The binder covers a largely hydrophobic, mostly helical surface of Protein C10. Methionine, leucine and phenylalanine side chains form a patch beside a proline-containing loop, with charged residues toward the edges. The binder has three helices and lays the first two across this surface.

Target sequence: MAMSDSNVNFTVETAKAALTDILATLNNEENSTKLEEAKENVGNDMLKMMQYIFPLVVQIQMDVIKKYGFADNREGIIQFTQHIVAMEKEDPCIADLHSQLRAIFLPPVSIATAASL

Starting binder sequence: SEREILELIERARRFLENPPEDDEDEEEMFELFLEHILLELEEAAEEHGGFSEEVREAIARLRRAIEELERRLEERRERRRRRR

Here is the predicted structure of the unmutated complex.
Amino acid sequence: MAMSDSNVNFTVETAKAALTDILATLNNEENSTKLEEAKENVGNDMLKMMQYIFPLVVQIQMDVIKKYGFADNREGIIQFTQHIVAMEKEDPCIADLHSQLRAIFLPPVSIATAASL
Amino acid sequence: SEREILELIERARRFLENPPEDDEDEEEMFELFLEHILLELEEAAEEHGGFSEEVREAIARLRRAIEELERRLEERRERRRRRR
Repeated sequence: MAMSDSNVNFTVETAKAALTDILATLNNEENSTKLEEAKENVGNDMLKMMQYIFPLVVQIQMDVIKKYGFADNREGIIQFTQHIVAMEKEDPCIADLHSQLRAIFLPPVSIATAASL
Repeated sequence: SEREILELIERARRFLENPPEDDEDEEEMFELFLEHILLELEEAAEEHGGFSEEVREAIARLRRAIEELERRLEERRERRRRRR
């Protein structure tokens, strides 16, 4: 049996709300300061991104997604992300929000590809 | 570009070959970070449709390597639990 269908009620509207909550929390004064300091130490190093940036993102994702019916653990974050990836194909607003979130924690190669025009 | 994607895949593959030791929290973060990279690569490959079979095969190999790693780390965590 696959995971439960509790996520049937996870709609485009609630996905936008969840992504907005995650981004707003990551962009508040406290967290944006932490992220800027971490980025100075990380550079282009994948291990350092995982060690110094990604855990903050994960904690905030877990705090938010549990309100939307996802488990607040690794599996829940993956399931949440899979829903977002599917929805962004159909909704440009979700694609934009997800792109902003990815820019915070994915390796600079992905960010540089998007930003280097 | 496919070259940049192949380079990211290769970096991720080398990264996964050096998992953290003796730290369950770091092991879980390691697995989750790799899963996120994999999901983004798979999405990129599906959306663009223009990626070569070489890129698609490289992503498939990365998926299998991550799944094997997850299995090994879960067994390690299980052993730790039984020793307590």

Every structure and change in binding described here is computed, not measured. Each mutant is compared with its parent, the best design up to that point.

When you put E74R into the binder, predicted affinity for the target holds. This helix 3 position has no steady target contact as either glutamate or arginine, which probably explains why reversing its charge matters so little. The parent stays.

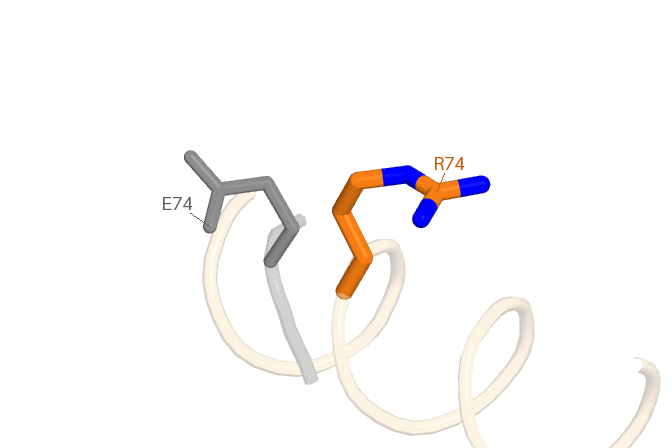
Binder mutation E74R, with the old side chain gray and the new one orange; target residues, blue in the close-ups, are too distant to appear here. These views use one predicted model apiece and draw its polar contacts as dashes; the text counts only contacts that most of the models share.

Modelling R11I against the target places it level with the parent. On helix 1, the arginine hydrogen-bonds to the backbone of target N44 and leans on target M46. Isoleucine gives up the bond but touches both M46 and target P107, while binder I37 loses M46. The gains and losses seem to cancel, and the mutation is not kept.

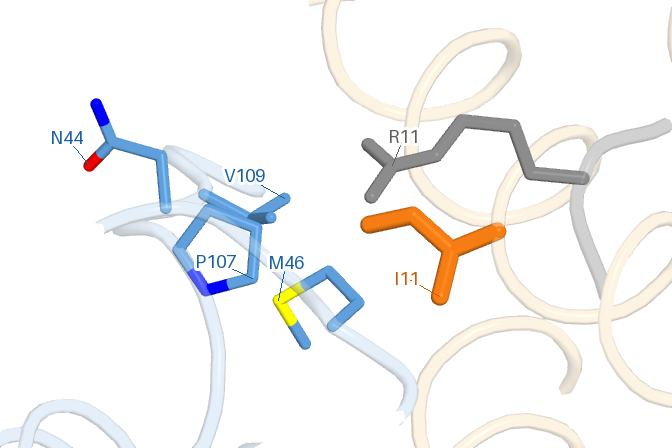
R11I beside target N44, M46, P107 and V109.

E40T yields a binder that is predicted to grip the target more firmly than the parent does. The helix 2 glutamate forms a salt bridge with target R102. Threonine holds the same arginine through a hydrogen bond and also meets target L106 and I111, and binder I37 now reaches L106 too. A short side chain with both a hydroxyl and a methyl plausibly suits this boundary between charged and greasy surface. This mutant becomes the parent.

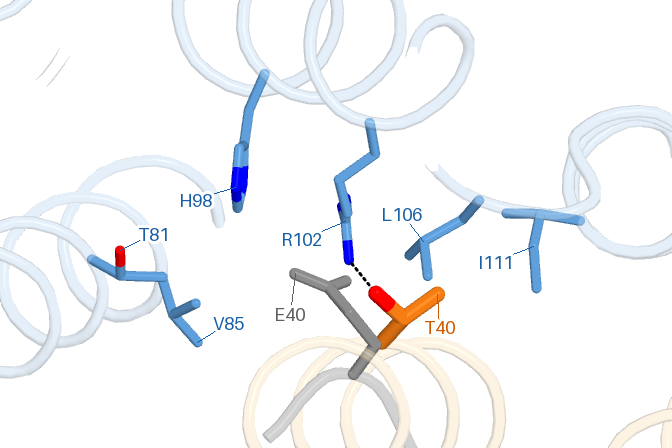
E40T among target T81, V85, H98, R102, L106 and I111.

The new parent is modified through E74R, and its computed affinity holds steady. Neither side chain engages the target. Binder E70 gains a salt bridge to the target's own R74 and binder E4 slips off target S110, with no evident net benefit, so the glutamate stays.

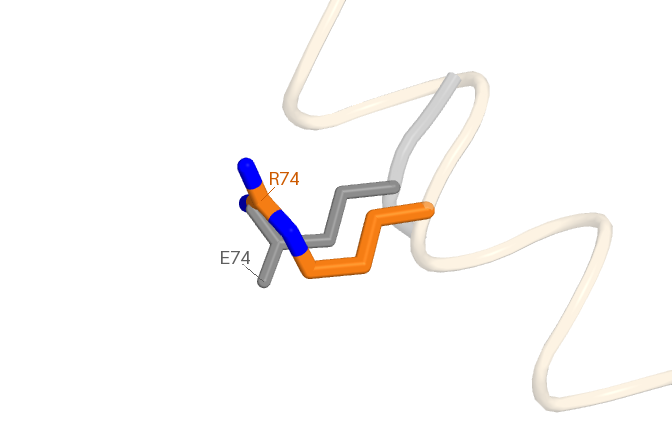
Binder E74R, with no target residue near enough to draw.

Put F15W into helix 1, and predicted affinity falls. Both rings lie against target M46, L47 and M50, but in the mutant, binder L8 and R11 lose their hold on target P107. The larger indole may nudge the helix away from the target loop. Phenylalanine is retained.

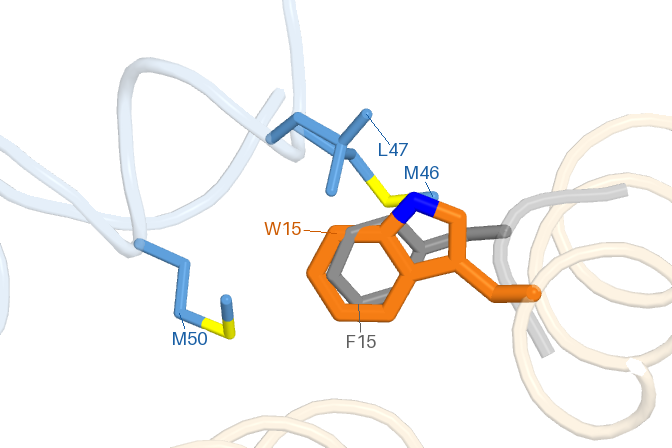
F15W against target M46, L47 and M50.

The prediction for L39D places it below the parent. Leucine on helix 2 rests on target T81, whereas aspartate only grazes T81 and target R102. The likely cost is lost nonpolar packing, with no salt bridge to the arginine to make up for it. The mutation is dropped.

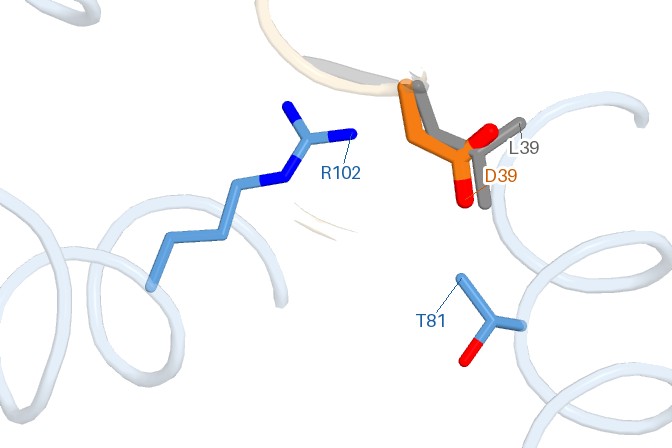
L39D near target T81 and R102.

L8A with F33N yields a binder expected to grip far less firmly than the parent. In the parent, L8 on helix 1 touches target P107 and I111, and F33 on helix 2 nestles among target M46, M50, F54, F105 and L106. The mutant cannot be placed reliably on the target, so its contacts are unknown. Shrinking one hydrophobic anchor and making another polar probably undermines the interface, though the damage cannot be apportioned between them. Neither is kept.

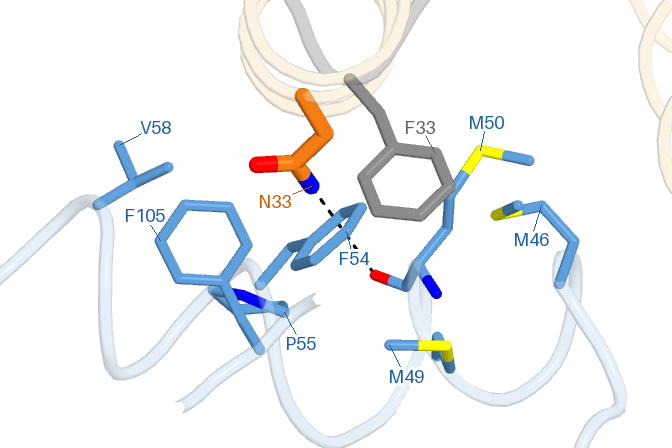
F33N with target M46, M49, M50, F54, P55, V58 and F105.

The binder is modified through F30N and I37Y, both on helix 2, and its predicted affinity falls sharply. Asparagine still touches target M50, as the phenylalanine does, and tyrosine keeps the isoleucine's contacts with target M46 and L106 while adding P107. Binder R11, however, loses both P107 and its hydrogen bond to target N44. An amide against methionine could be costly, as could a bulky ring crowding helix 1, but this mutant cannot separate the two. Both are discarded.

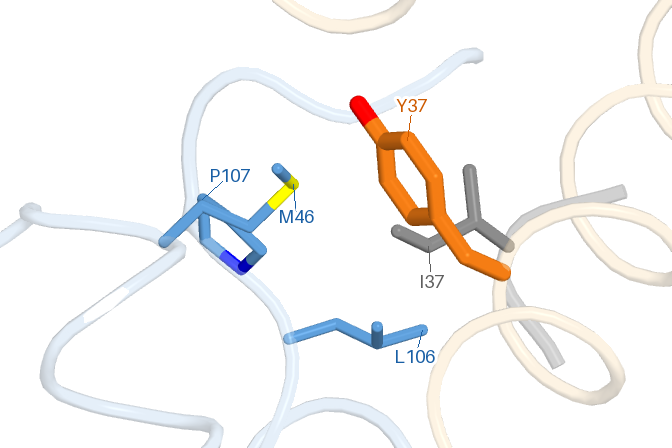
I37Y beside target M46, L106 and P107.

When you put L8F into the binder, modelled affinity rises. Leucine touches target P107 and I111; phenylalanine lets go of I111 and spans target M46, L106, P107 and V109. Binder A12 and N18 also settle against target M46 and L47 respectively, although binder R11 loses its hydrogen bond to N44. The ring appears to bridge the helical patch and the loop better than leucine can. L8F joins E40T in the parent.

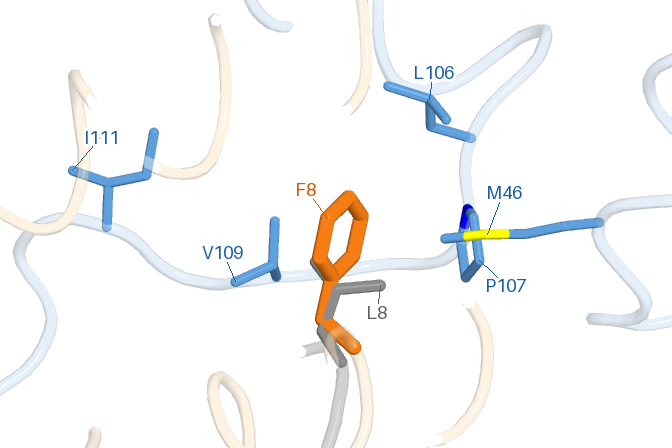
L8F among target M46, L106, P107, V109 and I111.

Modelling F15L puts it on a par with the parent. Leucine covers the same target residues as phenylalanine, M46, L47 and M50. Taken with the tryptophan result, this suggests that the site needs a hydrophobic side chain of limited size, which need not be aromatic. The parent keeps F15.

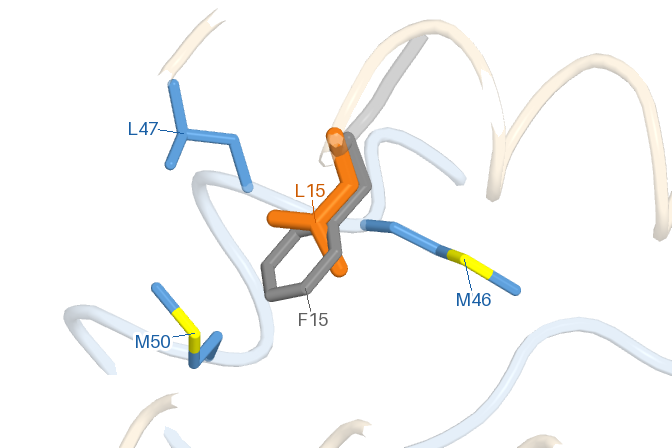
F15L against target M46, L47 and M50.

E4D gives a binder predicted to grip about as firmly as the parent. Near the start of helix 1, glutamate lies against target S110 and hydrogen-bonds to its backbone. The shorter aspartate also hydrogen-bonds to S110, while the backbone bond between binder S1 and that serine disappears. This edge seems tolerant of different polar arrangements, and E4 stays.

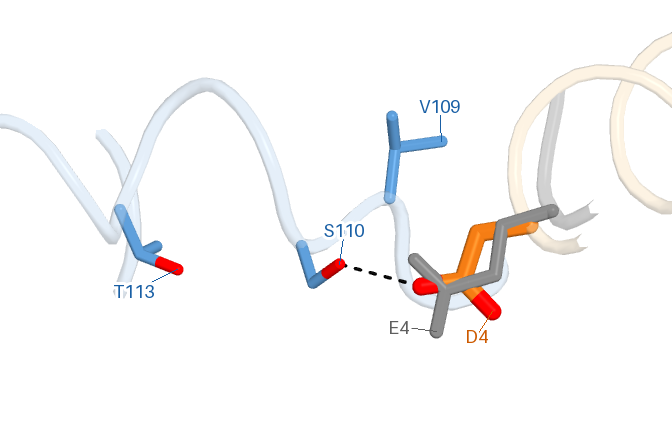
E4D near target V109, S110 and T113.

Helix 1 is modified through A12M, and computed affinity drops steeply. Alanine and methionine both touch target M46, but in the mutant, binder F8 loses target L106, and binder S1 and E4 lose contacts with target S110. There is probably room here for only a small side chain, so that methionine levers the helix away from the loop. Alanine is retained.

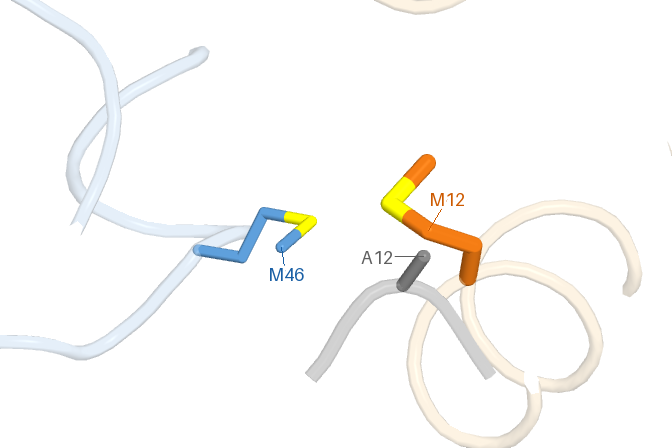
A12M next to target M46.

When you put M29F and F30V into helix 2 together, predicted affinity falls. Phenylalanine at 29 keeps the methionine's contacts with target F54 and P55 and adds V58, and valine at 30 still reaches target M50. Farther along the helix, binder E35 and L39 come off target I78 and T81. Redistributing bulk may shift the helix, but neither mutation can be blamed alone, and neither is carried forward.

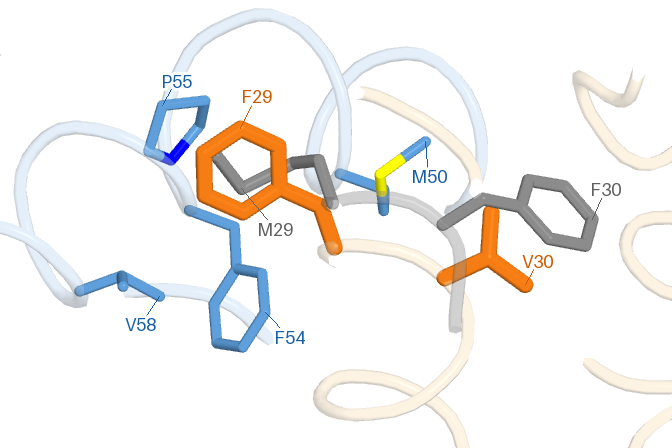
M29F and F30V with target M50, F54, P55 and V58.

The calculation places A44V with H48N above the parent. Both sit toward the end of helix 2. Valine touches target I111, as alanine does, while asparagine gives up the histidine's glancing contact with it. Binder R11 regains its hydrogen bond to target N44, though binder S1 and E4 lose contacts with target S110. Fuller packing against I111 is a reasonable guess, but the contacts do not settle the cause or say which mutation matters. Both pass into the parent.

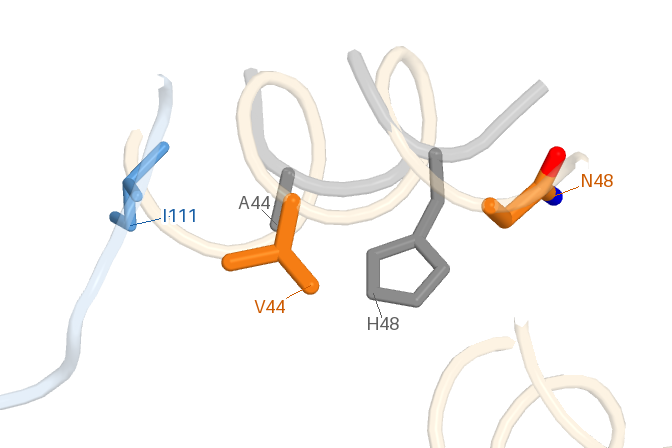
A44V and H48N beside target I111.

E74R on this background yields a binder expected to grip about as firmly as its parent. Binder position 74 again has no steady partner on the target before or after. The hydrogen bond from binder R11 to target N44 is lost at no apparent cost, and the parent is unchanged.

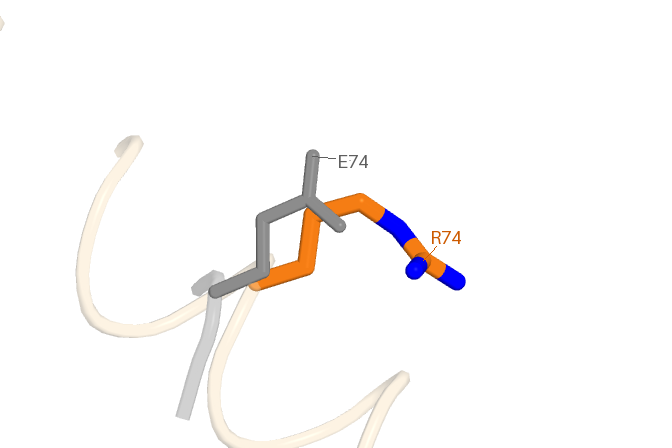
Binder E74R, with no target residue within drawing range.

The binder is modified through M29N, and its predicted affinity falls. Methionine lies against target M50, F54 and P55, all of which asparagine merely brushes. The amide is probably too short and too polar for this greasy spot, so methionine stays.

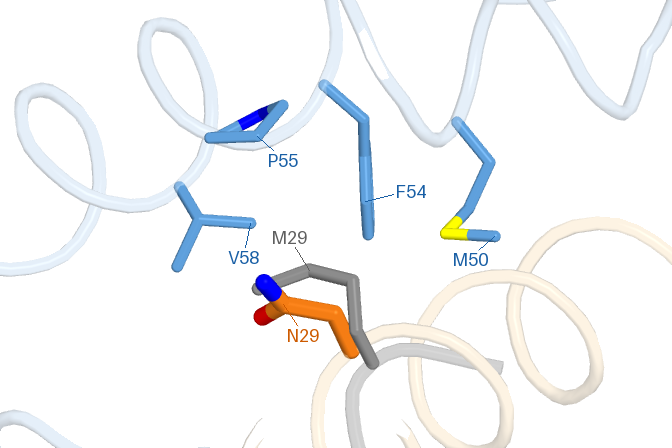
M29N with target M50, F54, P55 and V58.

The best design overall carries L8F, E40T, A44V and H48N. It is predicted to bind far better than the starting binder, and its interface is modelled with confidence.

Final binder sequence: SEREILEFIERARRFLENPPEDDEDEEEMFELFLEHILLTLEEVAEENGGFSEEVREAIARLRRAIEELERRLEERRERRRRRR

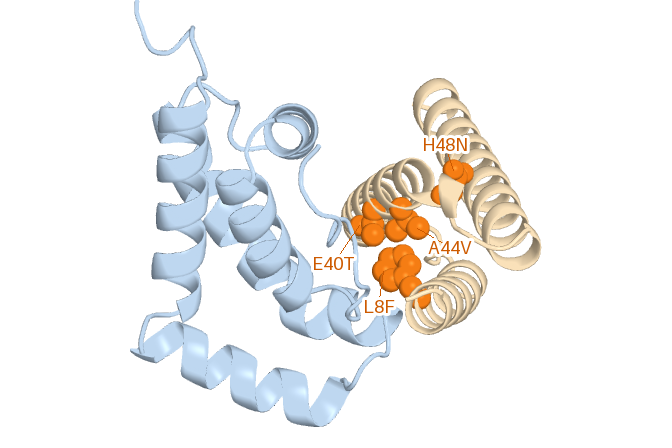
The final complex, with the target pale blue, the binder pale orange and the side chains introduced by L8F, E40T, A44V and H48N as orange spheres.

The predictions favor a binder that covers target M46, M50, F54 and the loop from L106 to I111 with well-fitted hydrophobic side chains. On binder helix 1, that means phenylalanine at 8, a small residue at 12, and phenylalanine or leucine at 15. On helix 2, they favor methionine at 29, leucine at 39, and threonine over glutamate at 40, beside target R102. Valine at 44 and asparagine at 48 are favored as a pair. Binder L32, F33 and H36 surround target F54 and look central, though none is mutated alone. The changes tried at binder positions 4, 11 and 74 make little predicted difference.

The predictions argue against extra bulk where the fit seems snug, as with methionine at 12 or tryptophan at 15, and against short polar side chains in place of the packing at 29 or 39. They also disfavor the pairs L8A with F33N, F30N with I37Y, and M29F with F30V, each of which reshapes the binder's hydrophobic face.